Designing a minibinder for a Rhodococcus ANTAR domain-containing protein

Target sequence: MAEMARVIQQEHGSVEGTLLSITAEAVRLIPGADHAGITLVVRNRRIESRGATDELPRRVDALQEETGQGPCLDTVWKHHSVSVPDMAREDRWPQFAPAASEAGVRSMLTFRLYTHHDHLGALNLYSDAVHGFDDADDDVGVLLATHAALALVAAEQEHNFESALATRDVIGQAKGIIMERYDLRADAAFAMLVRLSQDWHTPVTDLATKIARREPE

Starting binder: QDEKELEIKQLERMLELFEEVFEELRKLLERRDGDDDDGEEDKEFIEFIAAKLRKVYRRLMRRLEKA

The two are predicted to dock like this:
């Protein structure tokens, strides 16, 4: 049991380490990549910046969120990748592009992350030079973006397993409280919990949580 | 000659990356087959990723042949 808990915790830390390794590899392998980062787009166009090689990717992510414009918010959903050969001449994002250019981004190459249920992110490469990327960089970008997407899918599976374990634990606690309070066997206590869930149209886990909290009170 | 050595190093690293990514995909496939809950969605995702990886693999192999 201690070894399983340690493995679960290492996989969460391993995801962040994997993402940082991926963006560092992008900068090492792609001559034009001076900066790299992973952008996760969550509900209501909110942005999480992950695996940034330095401050620039975080700043560019903030600019996208502030302006409501940019490759991750507008167009990466339609295409496998988005290229900005010269940020100073980019007109698709009239508020984002001048701000990104002023921040030092001369060109940019973005790859969509394809995860299991959602296409909610991008691997972003940034160059200090105009036309910093070529066609061969697409293949490296695809490999690295796929690696990041699979790492994120694997982390999601691990989180869902941890949530299922926590749910079983709280149901077990509620069951034990009902068994003790009403002098019931485990089967009868669980049946009571399910019956209350059905009668009150309340998920079993929500009821169990309320029961478990009140017992310590 | 230095350019050719750099290209070979890049191609070797890309092959290592490809093998790492393919191994992760294979592991996800094995877990999903045992789980049996969203098989059709998993197939579409897996086939999409496999198609992208096949294209990269073919280009990588062509570049290695030239090197």
């Amino acid at each position: 049991m201690a070894e399983m808990a340690r493995v679960i915790q290492q996989e969460h830390g391993s995801v962040e380490g994997t993402l940082l390794s991926i963006t560092a590899e992008a900068v090492r392998l792609i001559p034009g990549a001076d900066h790299a980062g992973i952008t996760l787009v969550v509900r209501n166009r909110r942005i999480e910046s992950r695996g940034a090689t330095d401050e620039l990717p975080r700043r560019v992510d903030a600019l996208q969120e502030e302006t409501g414009q940019g490759p991750c918010l507008d167009t990466v959903w339609k295409h496998h990748s988005v290229s900005v050969p010269d940020m100073a001449r980019e007109d698709r994002w009239p508020q984002f592009a001048p701000a990104a250019s002023e921040a030092g981004v001369r060109s940019m190459l973005t790859f969509r992350l394809y995860t299991h249920h959602d296409h909610l992110g991008a691997l972003n490469l940034y160059s200090d030079a105009v036309h910093g990327f070529d066609d061969a960089d697409d293949d490296v970008g695809v490999l690295l973006a796929t690696h990041a997407a699979l790492a994120l899918v694997a982390a999601e599976q691990e989180h869902n397993f941890e949530s299922a374990l926590a749910t079983r634990d709280v149901i077990g606690q509620a069951k034990g409280i009902i068994m003790e309070r009403y002098d019931l066997r485990a089967d009868a206590a669980f049946a009571m919990l399910v019956r209350l869930s059905q009668d009150w149209h309340t998920p079993v886990t929500d009821l169990a949580t309320k029961i478990a909290r009140r017992e310590p009170e | 000659q230095d350019e050719k050595e750099l290209e070979i190093k890049q191609l070797e690293r890309m092959l290592e990356l490809f093998e790492e990514v393919f191994e992760e995909l294979r592991k996800l496939l094995e877990r999903r087959d045992g789980d049996d809950d969203d098989g059709e969605e998993d197939k579409e995702f897996i086939e999409f990723i496999a198609a992208k990886l096949r294209k990269v693999y073919r280009r990588l192999m062509r570049r290695l042949e030239k090197a």

All structures and outcomes here were predicted by a model, and none was measured experimentally.

The first step changed the binder's leucine 25 to alanine, and the design ranked lower. Leu25, on the first helix, had rested against the target's Leu150, and without it the model could not place the binder reliably. The starting design seemed to need that hydrophobic contact, and it remained the incumbent.

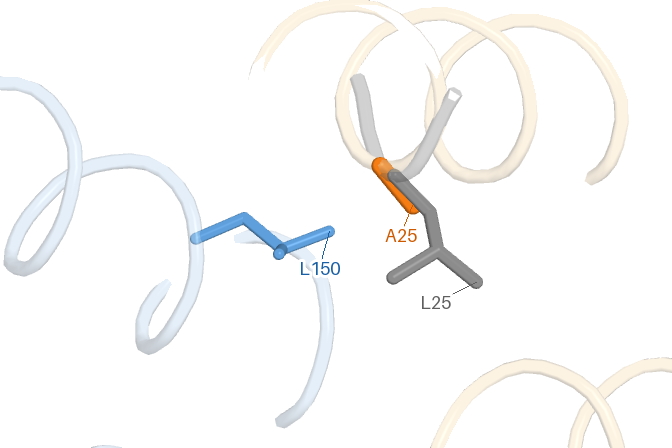
Leucine 25 to alanine beside Leu150, with the old side chain in gray, the new one in orange and the target in blue. In every panel, a dashed line is a polar contact in that particular model; the text counts only contacts that most of the models share.

Changing valine 56 to glutamine made the binder less likely to bind, by the model. From the second helix, Val56 had nestled against the target's Asp139, Val142 and Leu143. The variant's placement was uncertain, but a longer, polar side chain probably suited this largely greasy spot poorly.

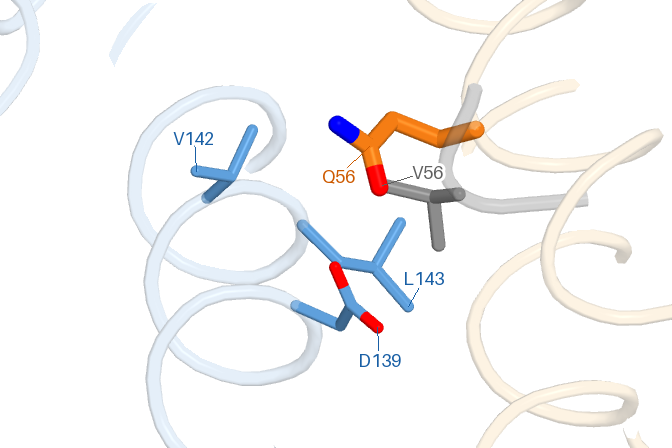
Valine 56 to glutamine, near the target's Asp139, Val142 and Leu143.

Next came phenylalanine 18 to alanine, leucine 25 to alanine, arginine 31 to glutamate and arginine 59 to lysine, which together ranked far lower. On the target, Phe18 had covered Leu143, Arg31 had grazed Gln157, and Arg59 had formed a salt bridge with Asp139. No dependable complex emerged. Ala25 had already hurt alone, and the others' share was unclear.

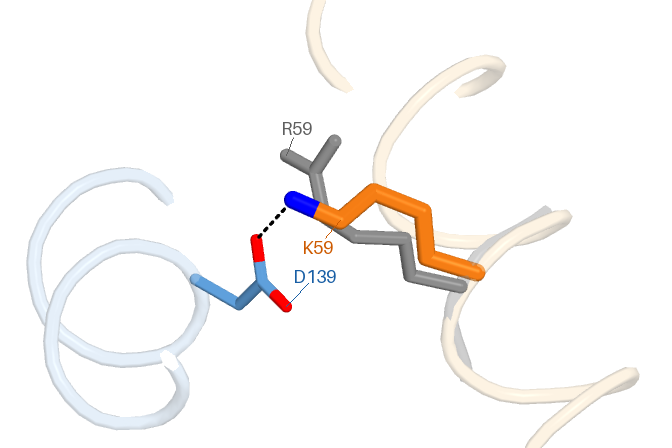
Arginine 59 to lysine, beside the target's Asp139.

Glutamine 10 to leucine, leucine 28 to methionine, glutamate 41 to threonine and valine 56 to phenylalanine left the design much less likely to bind, by the model. Gln10 had hydrogen bonded to the backbone of the target's Leu29, which a leucine side chain cannot do, and a ring at 56 may have been too bulky. With the binder's position unresolved, neither explanation could be singled out.

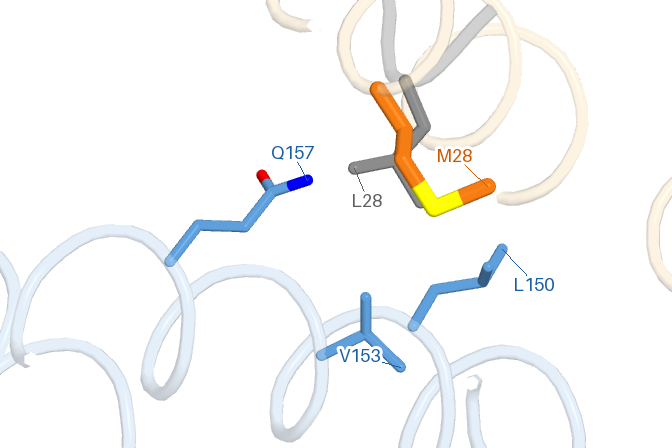
Leucine 28 to methionine, overlaid on the earlier pose near the target's Leu150, Val153 and Gln157.

Leucine 28 to methionine, taken alone, ranked about level with the incumbent. The longer, flexible side chain kept the contact with the target's Leu150 and also reached Val153. That extra reach brought no clear benefit, and the change was not kept.

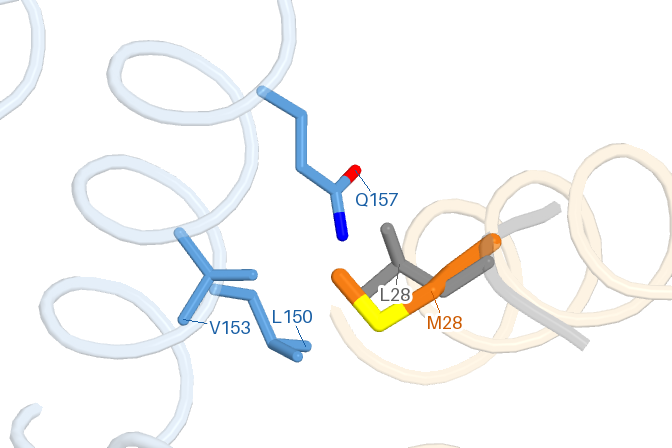
Leucine 28 to methionine, with the target's Leu150, Val153 and Gln157.

The sixth step combined glutamine 10 to lysine, leucine 25 to arginine, leucine 28 to phenylalanine and phenylalanine 45 to isoleucine, and ranked far lower. The binder's Leu25, Leu28 and Phe45 had all met the target's Leu150, with Phe45 also spanning Tyr114, Thr115, His116 and Val153. The model found no convincing arrangement, perhaps because this hydrophobic cluster had been reshaped and given a charge at once.

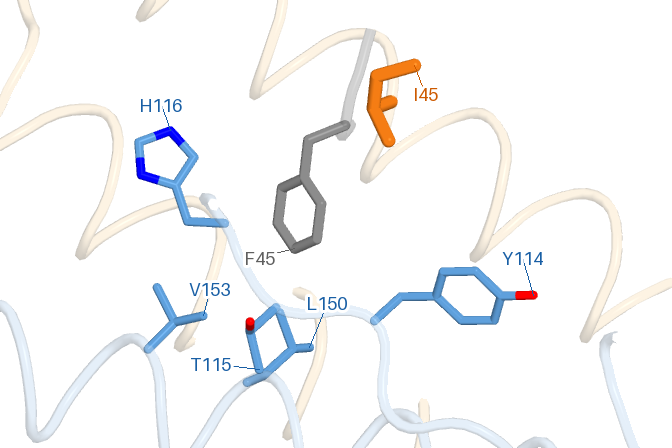
Phenylalanine 45 to isoleucine, overlaid on the earlier pose near the target's Tyr114, Thr115, His116, Leu150 and Val153.

With methionine 14 to alanine, leucine 28 to methionine and lysine 52 to leucine, the design was more likely to bind, by the model, and became the incumbent. Met14 had lain across the target's Asp139, Val140 and Leu143, whereas alanine only brushed the latter two. Leu52 gave up the lysine's hydrogen bond to the target's His80, but kept Tyr114 and added Val142, a natural partner for a nonpolar side chain. The binder's Gln10 lost its backbone hydrogen bond. Since Met28 alone had been neutral, the gain probably involved position 14, position 52 or the combination.

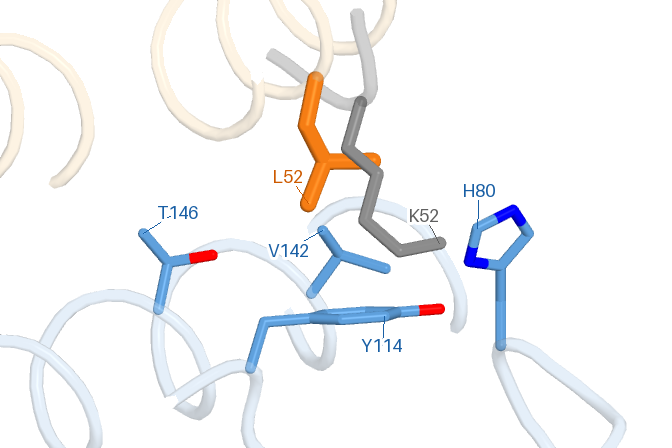
Lysine 52 to leucine, among the target's His80, Tyr114, Val142 and Thr146.

Glutamate 41 to serine left the ranking essentially unchanged and was not carried forward. The glutamate had only skimmed the target's His117, and serine made no lasting contact, as might be expected at the rim of an interface. Elsewhere, the binder's Leu60 settled against the target's Asp139.

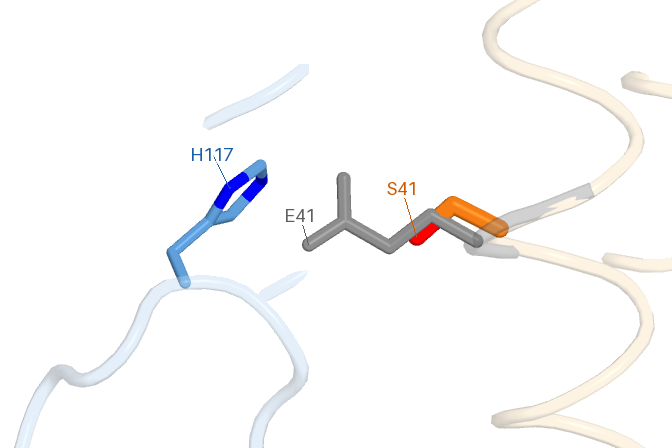
Glutamate 41 to serine, near the target's His117.

Valine 56, arginine 59 and lysine 66 were then each changed to alanine, and the variant ranked far lower. Lys66 had been clear of the target, but the other changes trimmed the packing around its Val142 and Leu143 and removed a salt bridge to Asp139. The model gave no trustworthy complex, and these losses could not be separated.

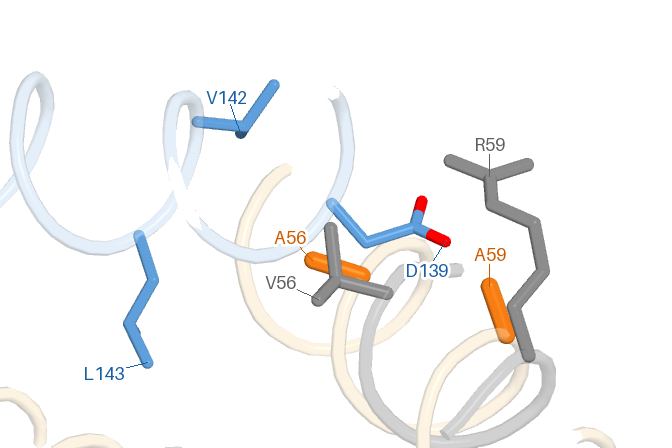
Valine 56 and arginine 59 to alanine, facing the target's Asp139, Val142 and Leu143.

Arginine 13 to glutamine, glutamate 24 to asparagine, valine 56 to phenylalanine and arginine 59 to alanine made binding much less likely, by the model. Arg13 had leaned on the target's Leu29, while Glu24 had hardly reached His147 and Leu150. The binder could not be positioned with confidence. Crowding at 56 was again plausible, though it was not isolated.

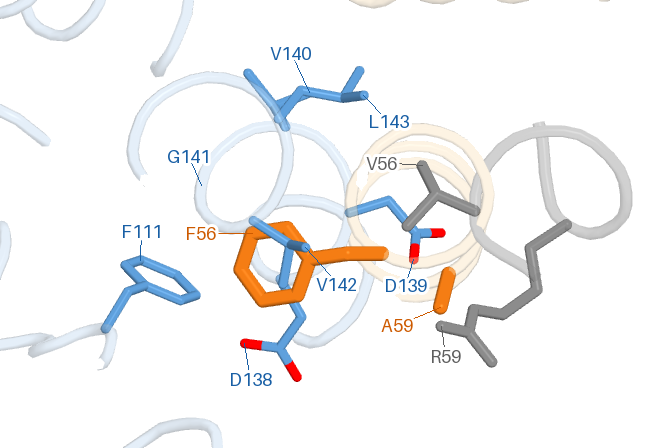
Valine 56 to phenylalanine and arginine 59 to alanine, overlaid on the earlier pose near the target's Asp139, Val142 and Leu143.

The next variant carried glutamate 24 to leucine, glutamate 41 to glutamine, phenylalanine 45 to tryptophan and valine 56 to glutamate. It ranked far lower. Leu24 gained packing against the target's Leu150, Trp45 hydrogen bonded to the backbone of Tyr114, and Gln41 stayed clear. However, Glu56 put a negative charge beside the target's Asp139, and the binder's Ile49 lost its hold on the target's Thr146. Repulsion may have outweighed the gains, even with a new salt bridge from the binder's Arg63 to that aspartate.

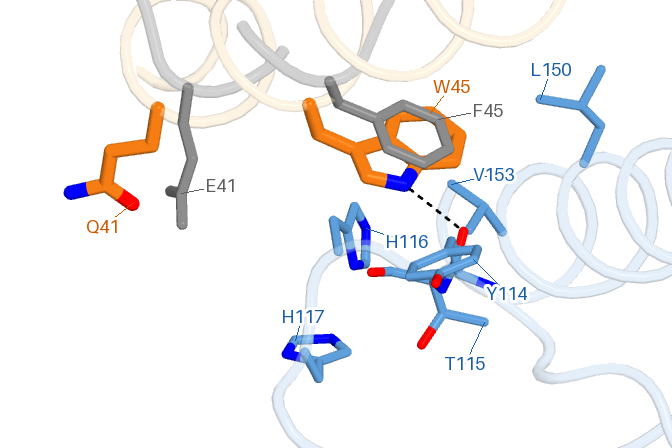
Phenylalanine 45 to tryptophan and glutamate 41 to glutamine, near the target's Tyr114, Thr115, His116 and His117.

Leucine 17 to isoleucine, glutamate 20 to tyrosine and arginine 59 to isoleucine also ranked far below the incumbent. Leu17 had fitted against the target's Leu143 and Leu144, and Glu20 had lain at the edge of His147. Isoleucine branches closer to the backbone and tyrosine adds bulk, so either might have disturbed the fit, but the predicted complex was too uncertain to tell.

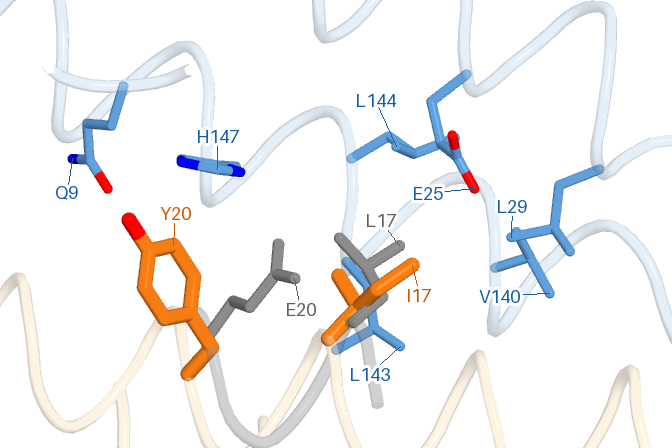
Leucine 17 to isoleucine and glutamate 20 to tyrosine, overlaid on the earlier pose near the target's Leu143, Leu144 and His147.

Glutamine 10 to arginine, phenylalanine 18 to alanine, phenylalanine 45 to leucine and isoleucine 49 to leucine ranked higher, giving a new incumbent. Arg10 lay along the target's Leu29 and Pro31 and hydrogen bonded to the backbone of Arg28. Ala18 still touched the target's Leu143, and Leu45 kept Tyr114 and Thr115 while letting go of Leu150, which Leu49 picked up alongside Thr146. The binder's Asp42 gained a hydrogen bond to the target's Gln157, although Leu17, Val21 and Val56 on the binder each shed some packing. Removing the rings may have let the helices reseat, but no single change could be credited.

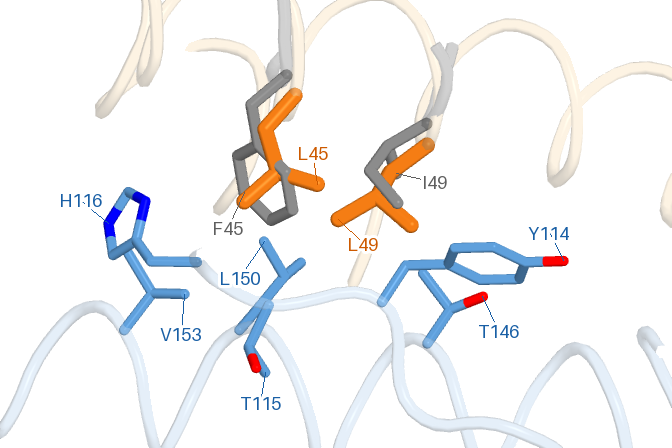
Phenylalanine 45 and isoleucine 49 to leucine, near the target's Tyr114, Thr115, Thr146 and Leu150.

Leucine 25 to alanine, made on this incumbent, left the design more likely to bind, by the model, and was kept. Alanine still met the target's Leu150. Around it, the binder's Arg32, Leu45 and Ile46 gained contacts with the target's Gln157, Val153 and Leu150, respectively, while the binder's Leu53 left Leu143. The same change had hurt in the first step. With its neighbors now remodeled, a small residue apparently let the second helix close in.

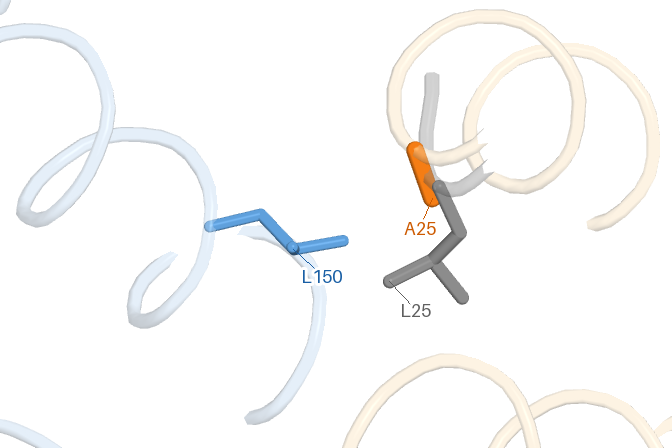
Leucine 25 to alanine, against the target's Leu150.

Changing methionine 61 to phenylalanine ranked far lower. Met61, on the second helix, had made no persistent contact with the target, yet the variant could not be placed reliably. The interface contacts did not explain this result.

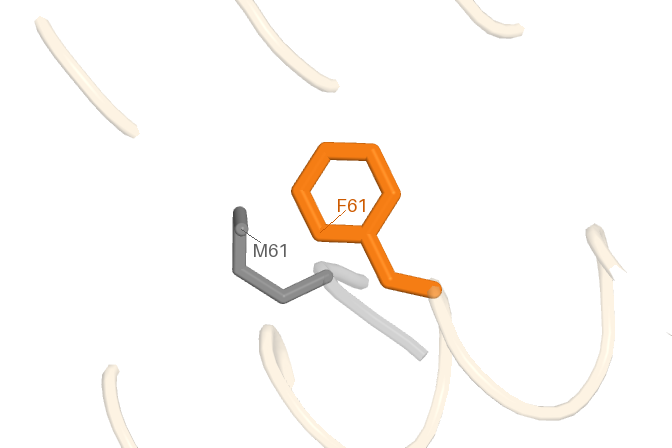
Methionine 61 to phenylalanine, overlaid on the earlier pose, with no target residue close enough to show.

Arginine 13 to tyrosine, glutamate 41 to valine, leucine 45 to arginine and leucine 49 to isoleucine made the design far less likely to bind, by the model. Arg13 had formed a salt bridge with the target's Glu25, Leu45 had filled the space between Tyr114 and Val153, and Leu49 had covered Thr146, Ala149 and Leu150. No credible complex formed in the prediction. Losing the salt bridge and putting charge into a packed site were both possible causes.

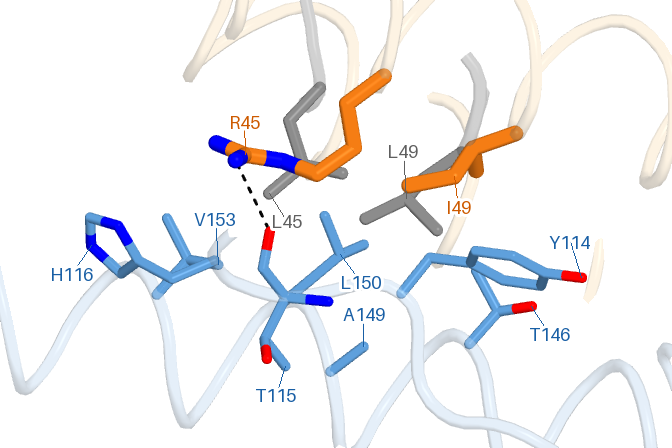
Leucine 45 to arginine and leucine 49 to isoleucine, near the target's Tyr114, Thr146, Leu150 and Val153.

Arginine 59 to glycine ranked about the same, so the incumbent stayed. The salt bridge to the target's Asp139 vanished, leaving only a glancing contact. It was evidently dispensable here, which cautioned against blaming position 59 for the earlier combined losses.

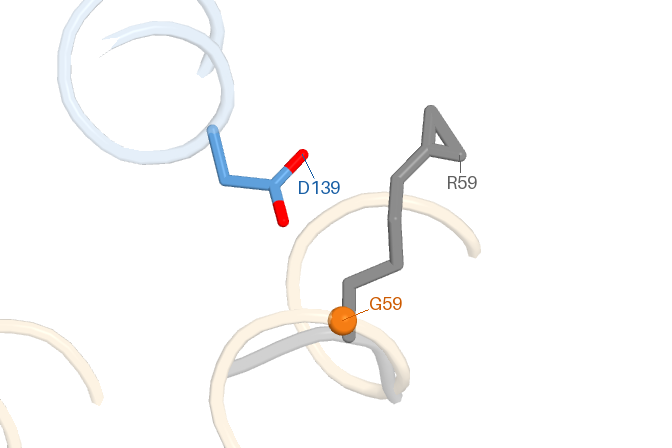
Arginine 59 to glycine, beside the target's Asp139.

The best design came from the fourteenth step and ranked far higher than the start, with a confidently predicted interface. It carried Arg10, Ala14, Ala18, Ala25, Met28, Leu45, Leu49 and Leu52.

Final binder: QDEKELEIKRLERALELAEEVFEEARKMLERRDGDDDDGEEDKELIEFLAALLRKVYRRLMRRLEKA

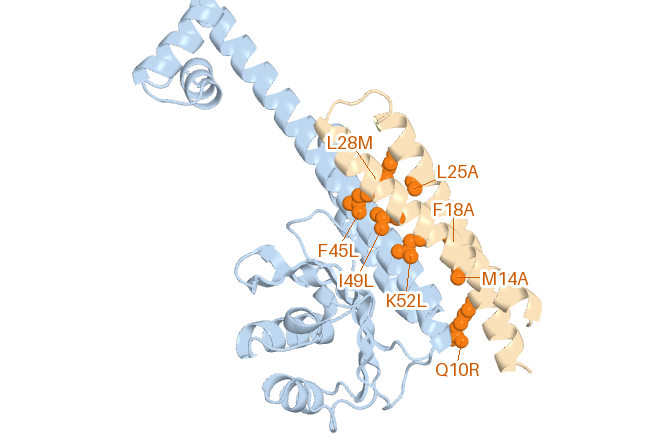
The final complex, with the target in pale blue, the binder in pale orange and the side chains changed from the start as orange spheres.

The predictions favored two helices presenting modest nonpolar side chains to the target's surface from Val142 to Ala154 and its loop at Tyr114. On the binder's first helix, Leu17 and Ala18 met Leu143, Val21 met His147, and Ala25 and Met28 met Leu150. On the second, Leu45, Phe48 and Leu52 gathered around Tyr114, Ile46 and Leu49 covered Leu150, and Val56 sat by Val142 and Leu143. Alanine at 25 was favored only after other positions had changed.

At the edges, the favored design set Arg10 and Arg13 near the target's Leu29 and Glu25, Asp42 against His116 and Arg63 against Ala136, while position 41 and the salt bridge from Arg59 appeared to matter little. The model disfavored glutamine at 56 and phenylalanine at 61 on their own. Evidence from combined changes also argued, less firmly, against any other replacement tried for Val56, especially an acid beside the target's Asp139, and against arginine at the packed positions 25 and 45.